Swapping residues in a minibinder for a nuclear transport factor 2 family protein

The surface this binder covers is a largely greasy patch with charged residues around it. It belongs to a nuclear transport factor 2 family protein from an unclassified Paraburkholderia, and it draws on helices, strands and loops of the target. Oily side chains dominate, but lysine, arginine, aspartate and glutamate sit among them, so a binder needs both non-polar surface and well-placed charge. Every structure and every binding outcome below is a computed estimate; none has been measured.

Target sequence: MSEATAICELATRFFDAIETGNVQDVEACFSHDAVVWHNFDDLEQHWTKIVPTLAGMIERISDRRYSNRRLVPFSGGFVQQHLLSGVRKDGVRVSLTAALIAEVKDNRITRIDEYIDSAQIPAFLVQV

The binder is a 63-residue minibinder with three helices, joined and flanked by loops.

Starting binder sequence: SSPQDAWAALSEDDKARVWDIVREHGDSGDVDAFLAALTEFANGDPEQGRHIYRSLMRDFFSQ

The two are predicted to dock like this:
Amino acid sequence: MSEATAICELATRFFDAIETGNVQDVEACFSHDAVVWHNFDDLEQHWTKIVPTLAGMIERISDRRYSNRRLVPFSGGFVQQHLLSGVRKDGVRVSLTAALIAEVKDNRITRIDEYIDSAQIPAFLVQV
Amino acid sequence: SSPQDAWAALSEDDKARVWDIVREHGDSGDVDAFLAALTEFANGDPEQGRHIYRSLMRDFFSQ
């Protein structure tokens, strides 16, 4: 299996796990020291700090879909652009666009830099 | 306080006011109006308004 094919399979597993709500499969994609950075807070956090936030989103936002996936592997990582959508507990469908750059070593994600259209995030936070 | 702590540092009454801002502006797609409302909440300090937003996103989905 080529490096590019293995990286694409890892990326697909990662986002598919979020769609299905399988937090254990998300955790399994990270290396021990993996960090995640987001453009909106400019903060590197160990993945163990990010997974509870992701689990909270999974609990509150149903029917999650990563659509329009444009996945491009490179040596040691991948880029993906996508639309993330889901349904709030009040039934409203919300979406955001994002692009991320991931570093990969030994078939594990070692870093994610994620750029989110932060104008779209408040709709995800609305509570009824 | 640090940007990471801005939401957590708010009183329960102040958190309720921020949730009203989110309910009022969250569905509009008008980020300028949303950030302007947070700036007004933060007594005209736009940096503090942004800190509240950033820490709210992180803390909202945590246990």
């Amino acid at each position: 299996m080529s490096e590019a094919t293995a990286i694409c399979e890892l990326a697909t597993r990662f986002f598919d796990a979020i769609e299905t709500g399988n937090v254990q499969d998300v955790e399994a994609c990270f290396s021990h020291d993996a960090v995640v950075w987001h453009n909106f807070d400019d903060l590197e956090q160990h993945w163990t700090k990010i997974v509870p936030t992701l689990a909270g989103m999974i609990e509150r936002i149903s029917d999650r879909r990563y659509s329009n996936r444009r996945l491009v592997p490179f040596s040691g990582g991948f880029v993906q652009q996508h639309l993330l959508s889901g349904v709030r507990k009040d039934g409203v469908r919300v979406s955001l666009t994002a692009a991320l750059i991931a570093e990969v070593k030994d078939n594990r994600i070692t870093r994610i830099d994620e750029y989110i259209d932060s104008a779209q995030i408040p709709a995800f936070l609305v509570q009824v | 306080s640090s940007p990471q702590d801005a939401w957590a540092a708010l009183s329960e009454d102040d958190k309720a006011r921020v949730w009203d801002i989110v309910r009022e502006h969250g569905d509009s797609g008008d980020v300028d109006a949303f950030l302007a409302a947070l700036t007004e909440f933060a007594n005209g300090d736009p940096e503090q308004g942004r800190h509240i937003y950033r820490s709210l996103m992180r803390d909202f989905f945590s246990q």

In the starting model, the binder's third helix does much of the work. Its M57 lies against the target's F40 and I121, Y53 meets P122 and hydrogen-bonds to the backbone of S118, and L56 and F60 both touch L125. Just after the helix, the binder's F61 rests on the target's T53, M57 and R60. Elsewhere, the binder's D27 forms a salt bridge with the target's R88, and the backbones of the binder's G26 and the target's A123 are hydrogen-bonded. Each variant below is compared with the current lead, which at first is this starting design.

The first variant is P46→A/M57→L, both swaps in the third helix. It is expected to help, and it becomes the current lead. Residue 46 has no lasting contact with the target before or after. At 57, leucine keeps the methionine's contacts with the target's F40 and I121 and adds P122, a plausible reason for the gain since all of these surfaces are non-polar. The binder's R58 also gains F40, while Y53 loses its hydrogen bond to S118. The two swaps came together, so neither can claim the credit.

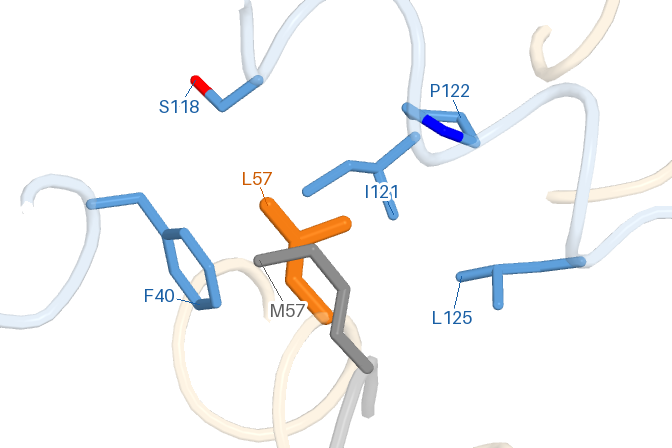
Close-up of M57→L, with the old side chain in gray, the new one in orange and the target's F40, S118, I121, P122 and L125 in blue. The close-ups each come from a single predicted structure, whose polar contacts are dashed; the discussion ignores those that don't recur across predictions.

Next comes W7→F, in the loop ahead of the first helix. It is expected to make next to no difference, so the current lead stays. Neither the tryptophan nor the phenylalanine reaches the target, which fits a neutral result. The one change at the interface is elsewhere, where the binder's L56 loses its contact with the target's L125.

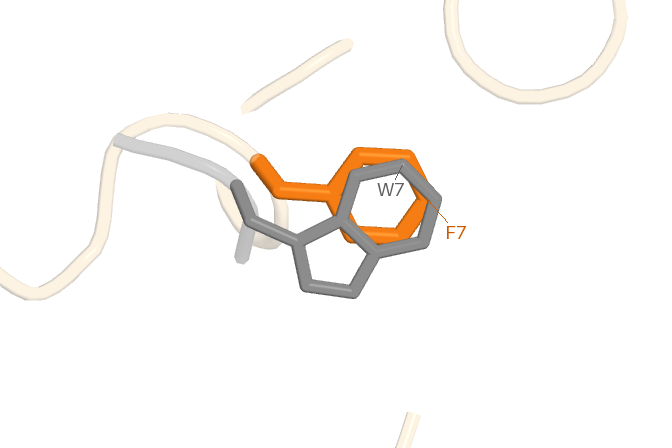
Close-up of W7→F on the binder, where no target residue is near enough to be drawn.

The variant W7→F/F41→L repeats that swap and adds one in the second helix. It is expected to help, and both swaps are carried forward in the new current lead. Neither position touches the target, so the contacts do not explain the gain. Because W7→F alone is neutral, the improvement seems to need F41→L, either by itself or in combination. An effect on the binder's own packing is possible, but that is only an inference.

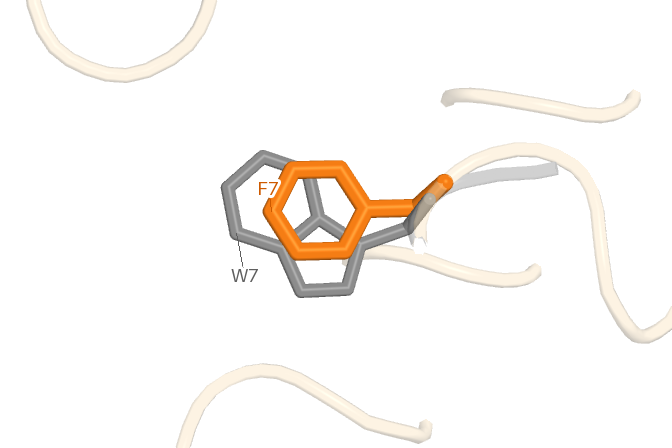
Close-up of W7→F in the variant that also carries F41→L, with no target residue near enough to be drawn.

Q63→L changes the binder's final residue, in the loop after the third helix. It is expected to help by a wide margin, and it becomes the current lead. The glutamine only grazes the target's R60. The leucine lies against F14 and I112, and its backbone hydrogen-bonds to the target's Y66 and E114. The neighboring F61 shifts too, giving up T53 and gaining the target's L84, L96 and I116. A likely reason is that a non-polar side chain suits these oily surroundings better than a polar one.

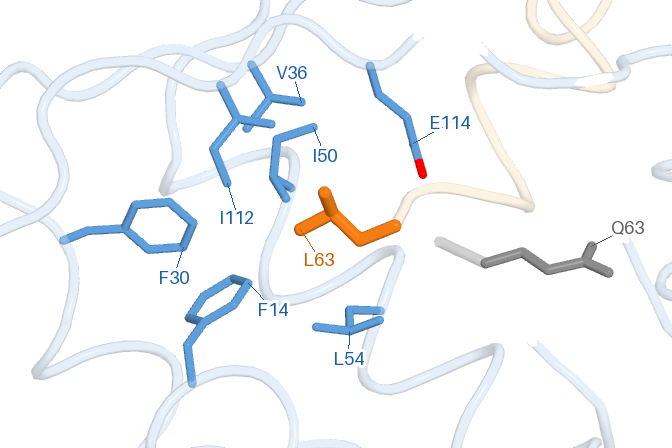
Close-up of Q63→L, with the old binder laid onto the new pose and the target's F14, F30, V36, I50, L54, I112 and E114 shown.

W19→Q/L57→Y pairs a swap in the first helix with one in the third. It is expected to hurt badly, and the current lead stays. At 19, the glutamine still touches the target's Q127, as the tryptophan did. At 57, the tyrosine keeps F40, I121 and P122, and adds S118, L125 and a hydrogen bond to the backbone of S118. Yet the binder's F60 loses L125, and S62 loses its hydrogen bond to the target's H38. Tyrosine's bulk may disturb these neighbors, though the pair leaves the cause open.

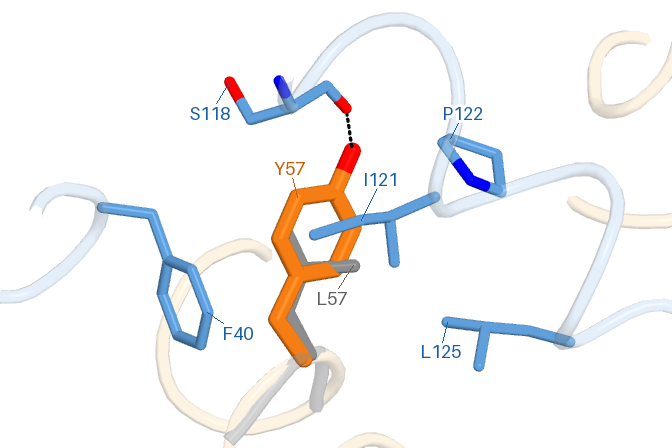
Close-up of L57→Y, with the target's F40, S118, I121, P122 and L125.

R54→Y/S62→T touches the third helix and the loop after it. Here the expected effect is close to nil, and the current lead stays. The arginine at 54 lies against the target's D41, whereas the tyrosine lies against F40 instead. At 62, the threonine keeps the serine's hydrogen bond to H38 and its contact with I50, and also reaches T53 and L54. Serine and threonine are both small and carry a hydroxyl, which may be why that contact survives.

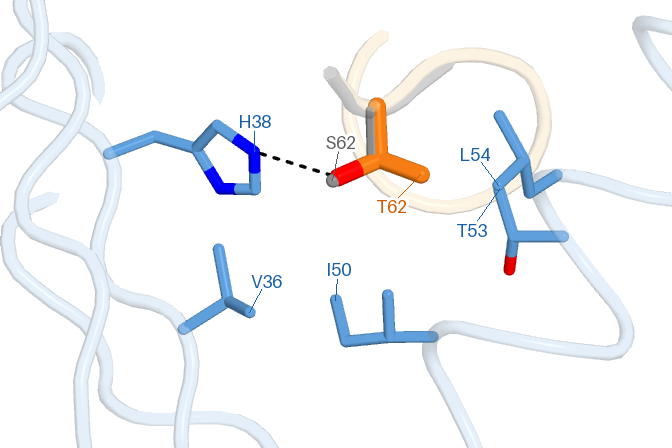
Close-up of S62→T, with the target's V36, H38, I50, T53 and L54.

W19→Y returns to the first helix, this time alone. It is expected to leave binding about where it was, so the current lead stays. The tryptophan's contact with the target's Q127 disappears, and the tyrosine makes no lasting contact in its place. That suggests this edge contact contributes little.

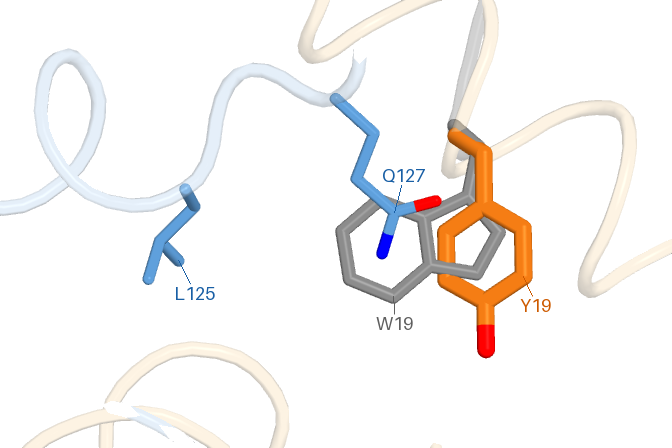
Close-up of W19→Y, with the target's L125 and Q127.

G26→V/L57→T combines a loop swap with another change at 57. It is expected to hurt badly, and the current lead is kept. The glycine's backbone hydrogen bond with the target's A123 is lost, and the valine touches V126 instead. At 57, the threonine holds on to F40 and I121 but loses P122. Other contacts go as well: the binder's V31 leaves A119, R58 leaves L43, and F60 trades L125 for Q127. Threonine is smaller and more polar than leucine, a poor match for a greasy surface, but the two swaps cannot be separated.

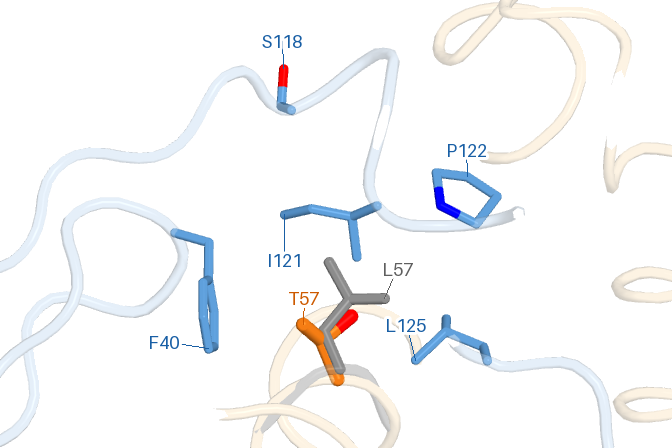
Close-up of L57→T, with the target's F40, S118, I121, P122 and L125.

G29→V sits in the loop between the first two helices. It is expected to change almost nothing, and the current lead stays. The glycine just brushes the target's A119, and the valine only brushes A119 and Q120. With such slight contact either way, a neutral result is unsurprising.

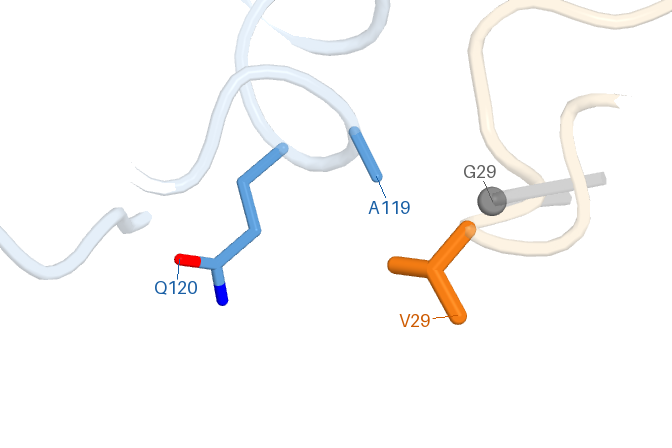
Close-up of G29→V, with the target's A119 and Q120.

W19→M tests the first helix again. The expected result is another near tie, and the current lead stays. Methionine still lies against the target's Q127, much as tryptophan does. Since the tyrosine variant loses that contact at no clear cost, keeping it would not be expected to matter much.

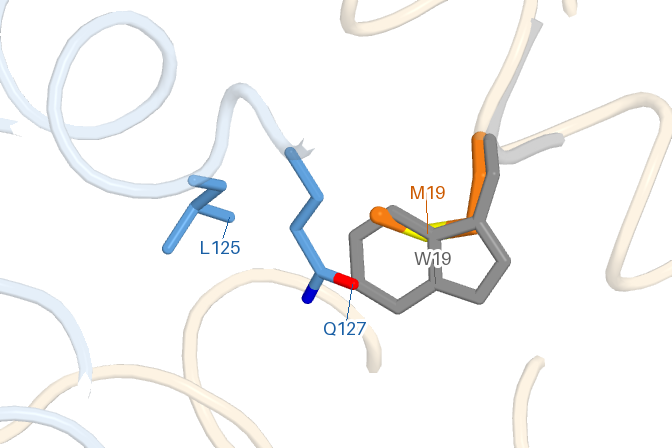
Close-up of W19→M, with the target's L125 and Q127.

Q4→R is in the loop near the start of the binder. It is expected to neither help nor hurt noticeably, so the current lead stays. Glutamine and arginine both rest against the target's L43. The added positive charge gains no recorded partner, which may be why it brings no benefit.

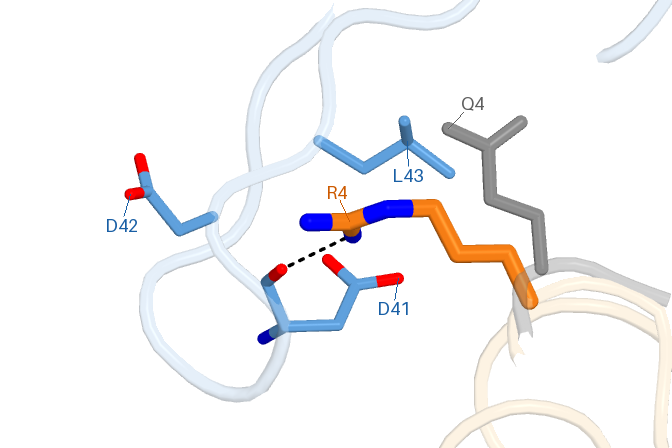
Close-up of Q4→R, with the target's D41, D42 and L43.

Y53→D/L57→V changes two contact residues in the third helix. It is expected to hurt badly, and the current lead stays. In the lead, the binder's Y53 lies against the target's P122, and L57 against F40, I121 and P122. For the variant, the model does not settle on a trustworthy placement, so its new contacts cannot be read. Replacing an aromatic ring with a small, charged aspartate beside a proline is a reasonable suspect, but valine also shortens the side chain at 57, and the pair hides which matters more.

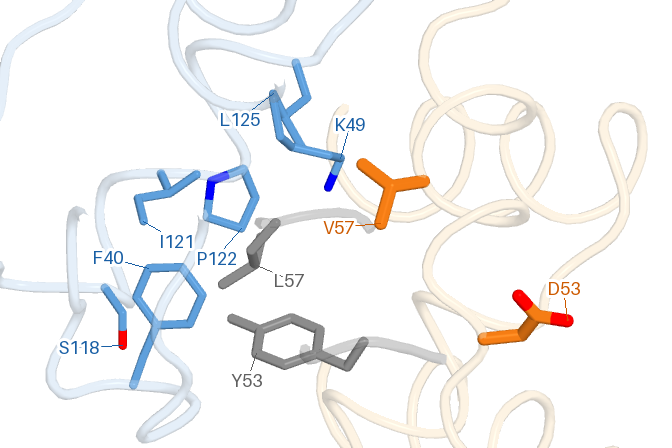
Close-up of Y53→D and L57→V, with the variant laid onto the earlier design's pose and the target's F40, K49, S118, I121, P122 and L125 shown.

F34→H is in the second helix. It is expected to make little difference, and the current lead stays. Both phenylalanine and histidine lie against the target's P122. Both are aromatic, so histidine may simply stand in for the original ring.

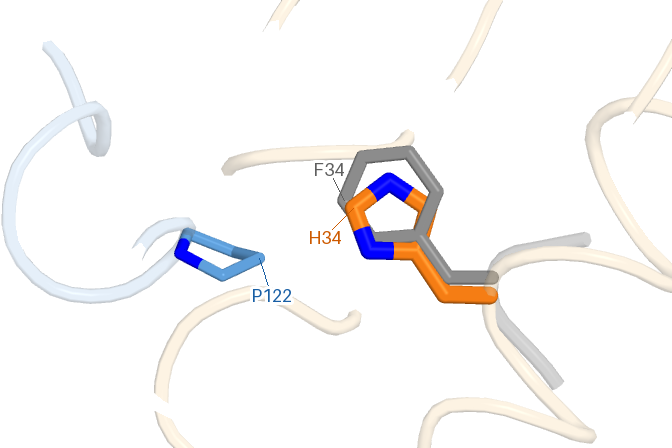
Close-up of F34→H, with the target's P122.

L57→F/L63→W puts larger aromatic side chains at two positions. It is expected to hurt, though less severely than the worst variants so far, and the current lead stays. The phenylalanine at 57 adds S118 and L125 to leucine's contacts. The tryptophan at 63 keeps F14 and I112 and adds the target's I18, F30, V36, I50 and L54, but the backbone at 63 loses its hydrogen bond to E114. The binder's F60 also loses L125, and S62 loses its hydrogen bond to H38. More contact is not better here, perhaps because the added bulk displaces neighbors. Which swap is to blame stays unknown.

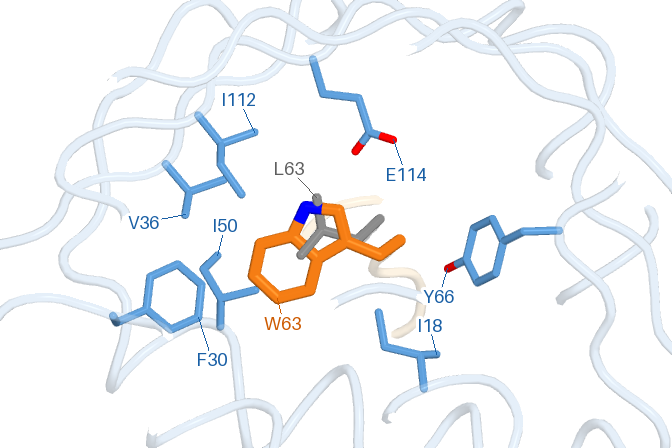
Close-up of L63→W, with the target's I18, F30, V36, I50, Y66, I112 and E114.

F34→M/L63→M places methionine at two contact positions. It is expected to perform about as well as the current lead, which therefore stays. At 34, methionine still touches the target's P122. At 63, it keeps F14 and I112, adds I18 and V36, and preserves both backbone hydrogen bonds, to Y66 and E114. Methionine is non-polar like leucine, which may be why the end of the chain tolerates it.

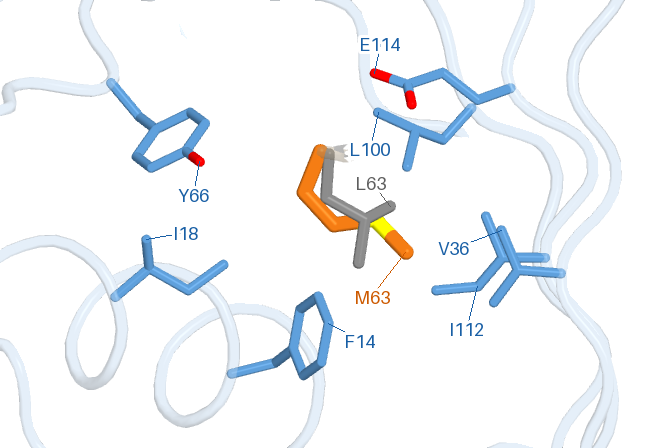
Close-up of L63→M, with the target's F14, I18, V36, Y66, L100, I112 and E114.

D27→V/D59→E alters two acidic residues, one in a loop and one in the third helix. It is expected to hurt badly, and the current lead stays. In the lead, the binder's D27 forms a salt bridge with the target's R88, and D59 forms another with K49. Valine has no charge to offer and only skims R88 and V126. Glutamate keeps its charge but loses K49, while the backbone at 59 gains a hydrogen bond to T53. Losing both salt bridges is a likely reason for the setback, though their shares cannot be divided.

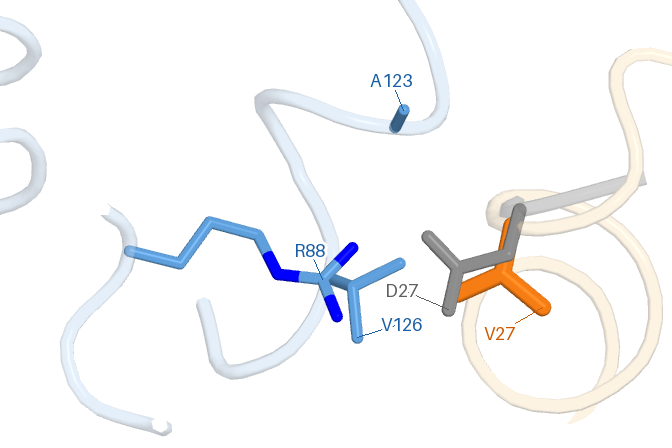
Close-up of D27→V, with the target's R88, A123 and V126.

W19→N/R58→F joins the first helix to the third. It is expected to hurt badly, and the current lead stays. The asparagine loses the tryptophan's contact with the target's Q127. At 58, the arginine forms a salt bridge with D41 and touches F40, L43 and Q45, despite having K49's like charge close by. The phenylalanine keeps F40 and Q45 and adds H38, K49, I50 and T53, but it cannot form the salt bridge. That loss is a plausible cause, though asparagine's own effect is untested.

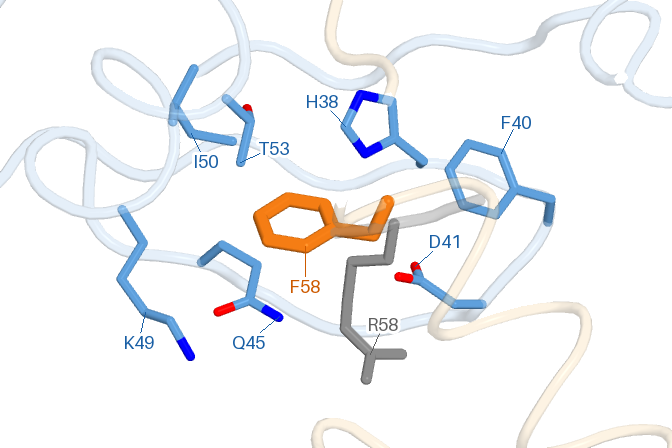
Close-up of R58→F, with the target's H38, F40, D41, Q45, K49, I50 and T53.

R54→E/L56→I makes two swaps in the third helix. It is expected to leave binding essentially unchanged, and the current lead stays. Glutamate still lies beside the target's D41, even though the two share a negative charge, and isoleucine only skims L125 where leucine rests on it. The contacts alone would suggest some cost, so they do not explain the tie.

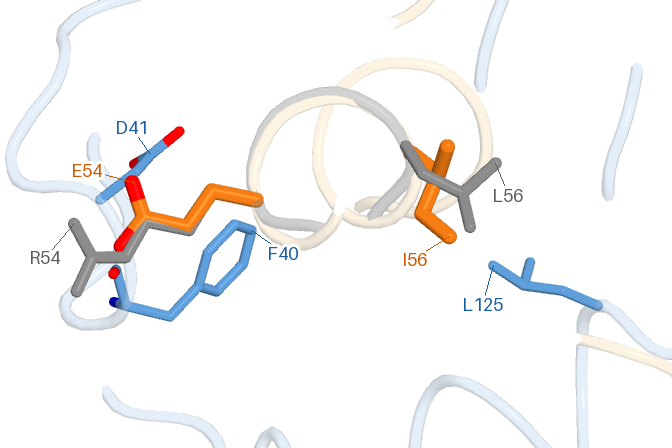
Close-up of R54→E and L56→I, with the target's F40, D41 and L125.

The overall best is therefore the variant that introduced Q63→L, which also carries P46→A, M57→L, W7→F and F41→L. It is expected to bind far better than the starting design, and its modelled interface is a confident one.

Final binder sequence: SSPQDAFAALSEDDKARVWDIVREHGDSGDVDAFLAALTELANGDAEQGRHIYRSLLRDFFSL

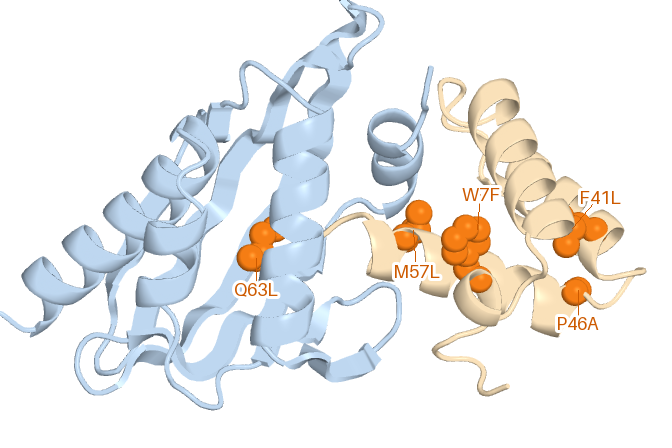
The whole final complex, with the target in pale blue, the binder in pale orange and the side chains that differ from the start as orange spheres.

Taken together, the predictions favor a binder that meets this target's greasy patch with non-polar side chains of moderate size and answers its charges at the rim. The clearest lesson is at binder position 63, where leucine is far better than glutamine beside the target's F14 and I112. Methionine there, tried along with a change at 34, holds level, while tryptophan, tried along with a change at 57, does worse. A medium-sized, non-polar side chain is the safer choice.

Position 57, facing the target's F40, I121 and P122, also seems to suit leucine. Tyrosine, threonine, valine and phenylalanine all accompany losses there, but each arrived with a second swap, so the preference is likely rather than proven. Keeping an aromatic residue at 53, against P122, is prudent for the same guarded reason.

Charge deserves similar care. The predictions favor keeping aspartate at 27 for the target's R88, aspartate at 59 for K49 and arginine at 58 for D41, since variants that lose these salt bridges fare far worse, though always in pairs. Glycine at 26, whose backbone bonds to A123, is also best left alone until it is tested by itself.

Other positions are more forgiving. Residue 19 accepts tyrosine or methionine, 34 accepts histidine, 4 accepts arginine and 29 accepts valine, all with little expected change. Residue 54 tolerates tyrosine or glutamate, each tried with a partner swap. What to avoid is adding bulk merely to collect contacts, or trading a salt bridge for a greasy side chain. Finally, the gain that came with F41→L shows that a residue out of the target's reach can still matter.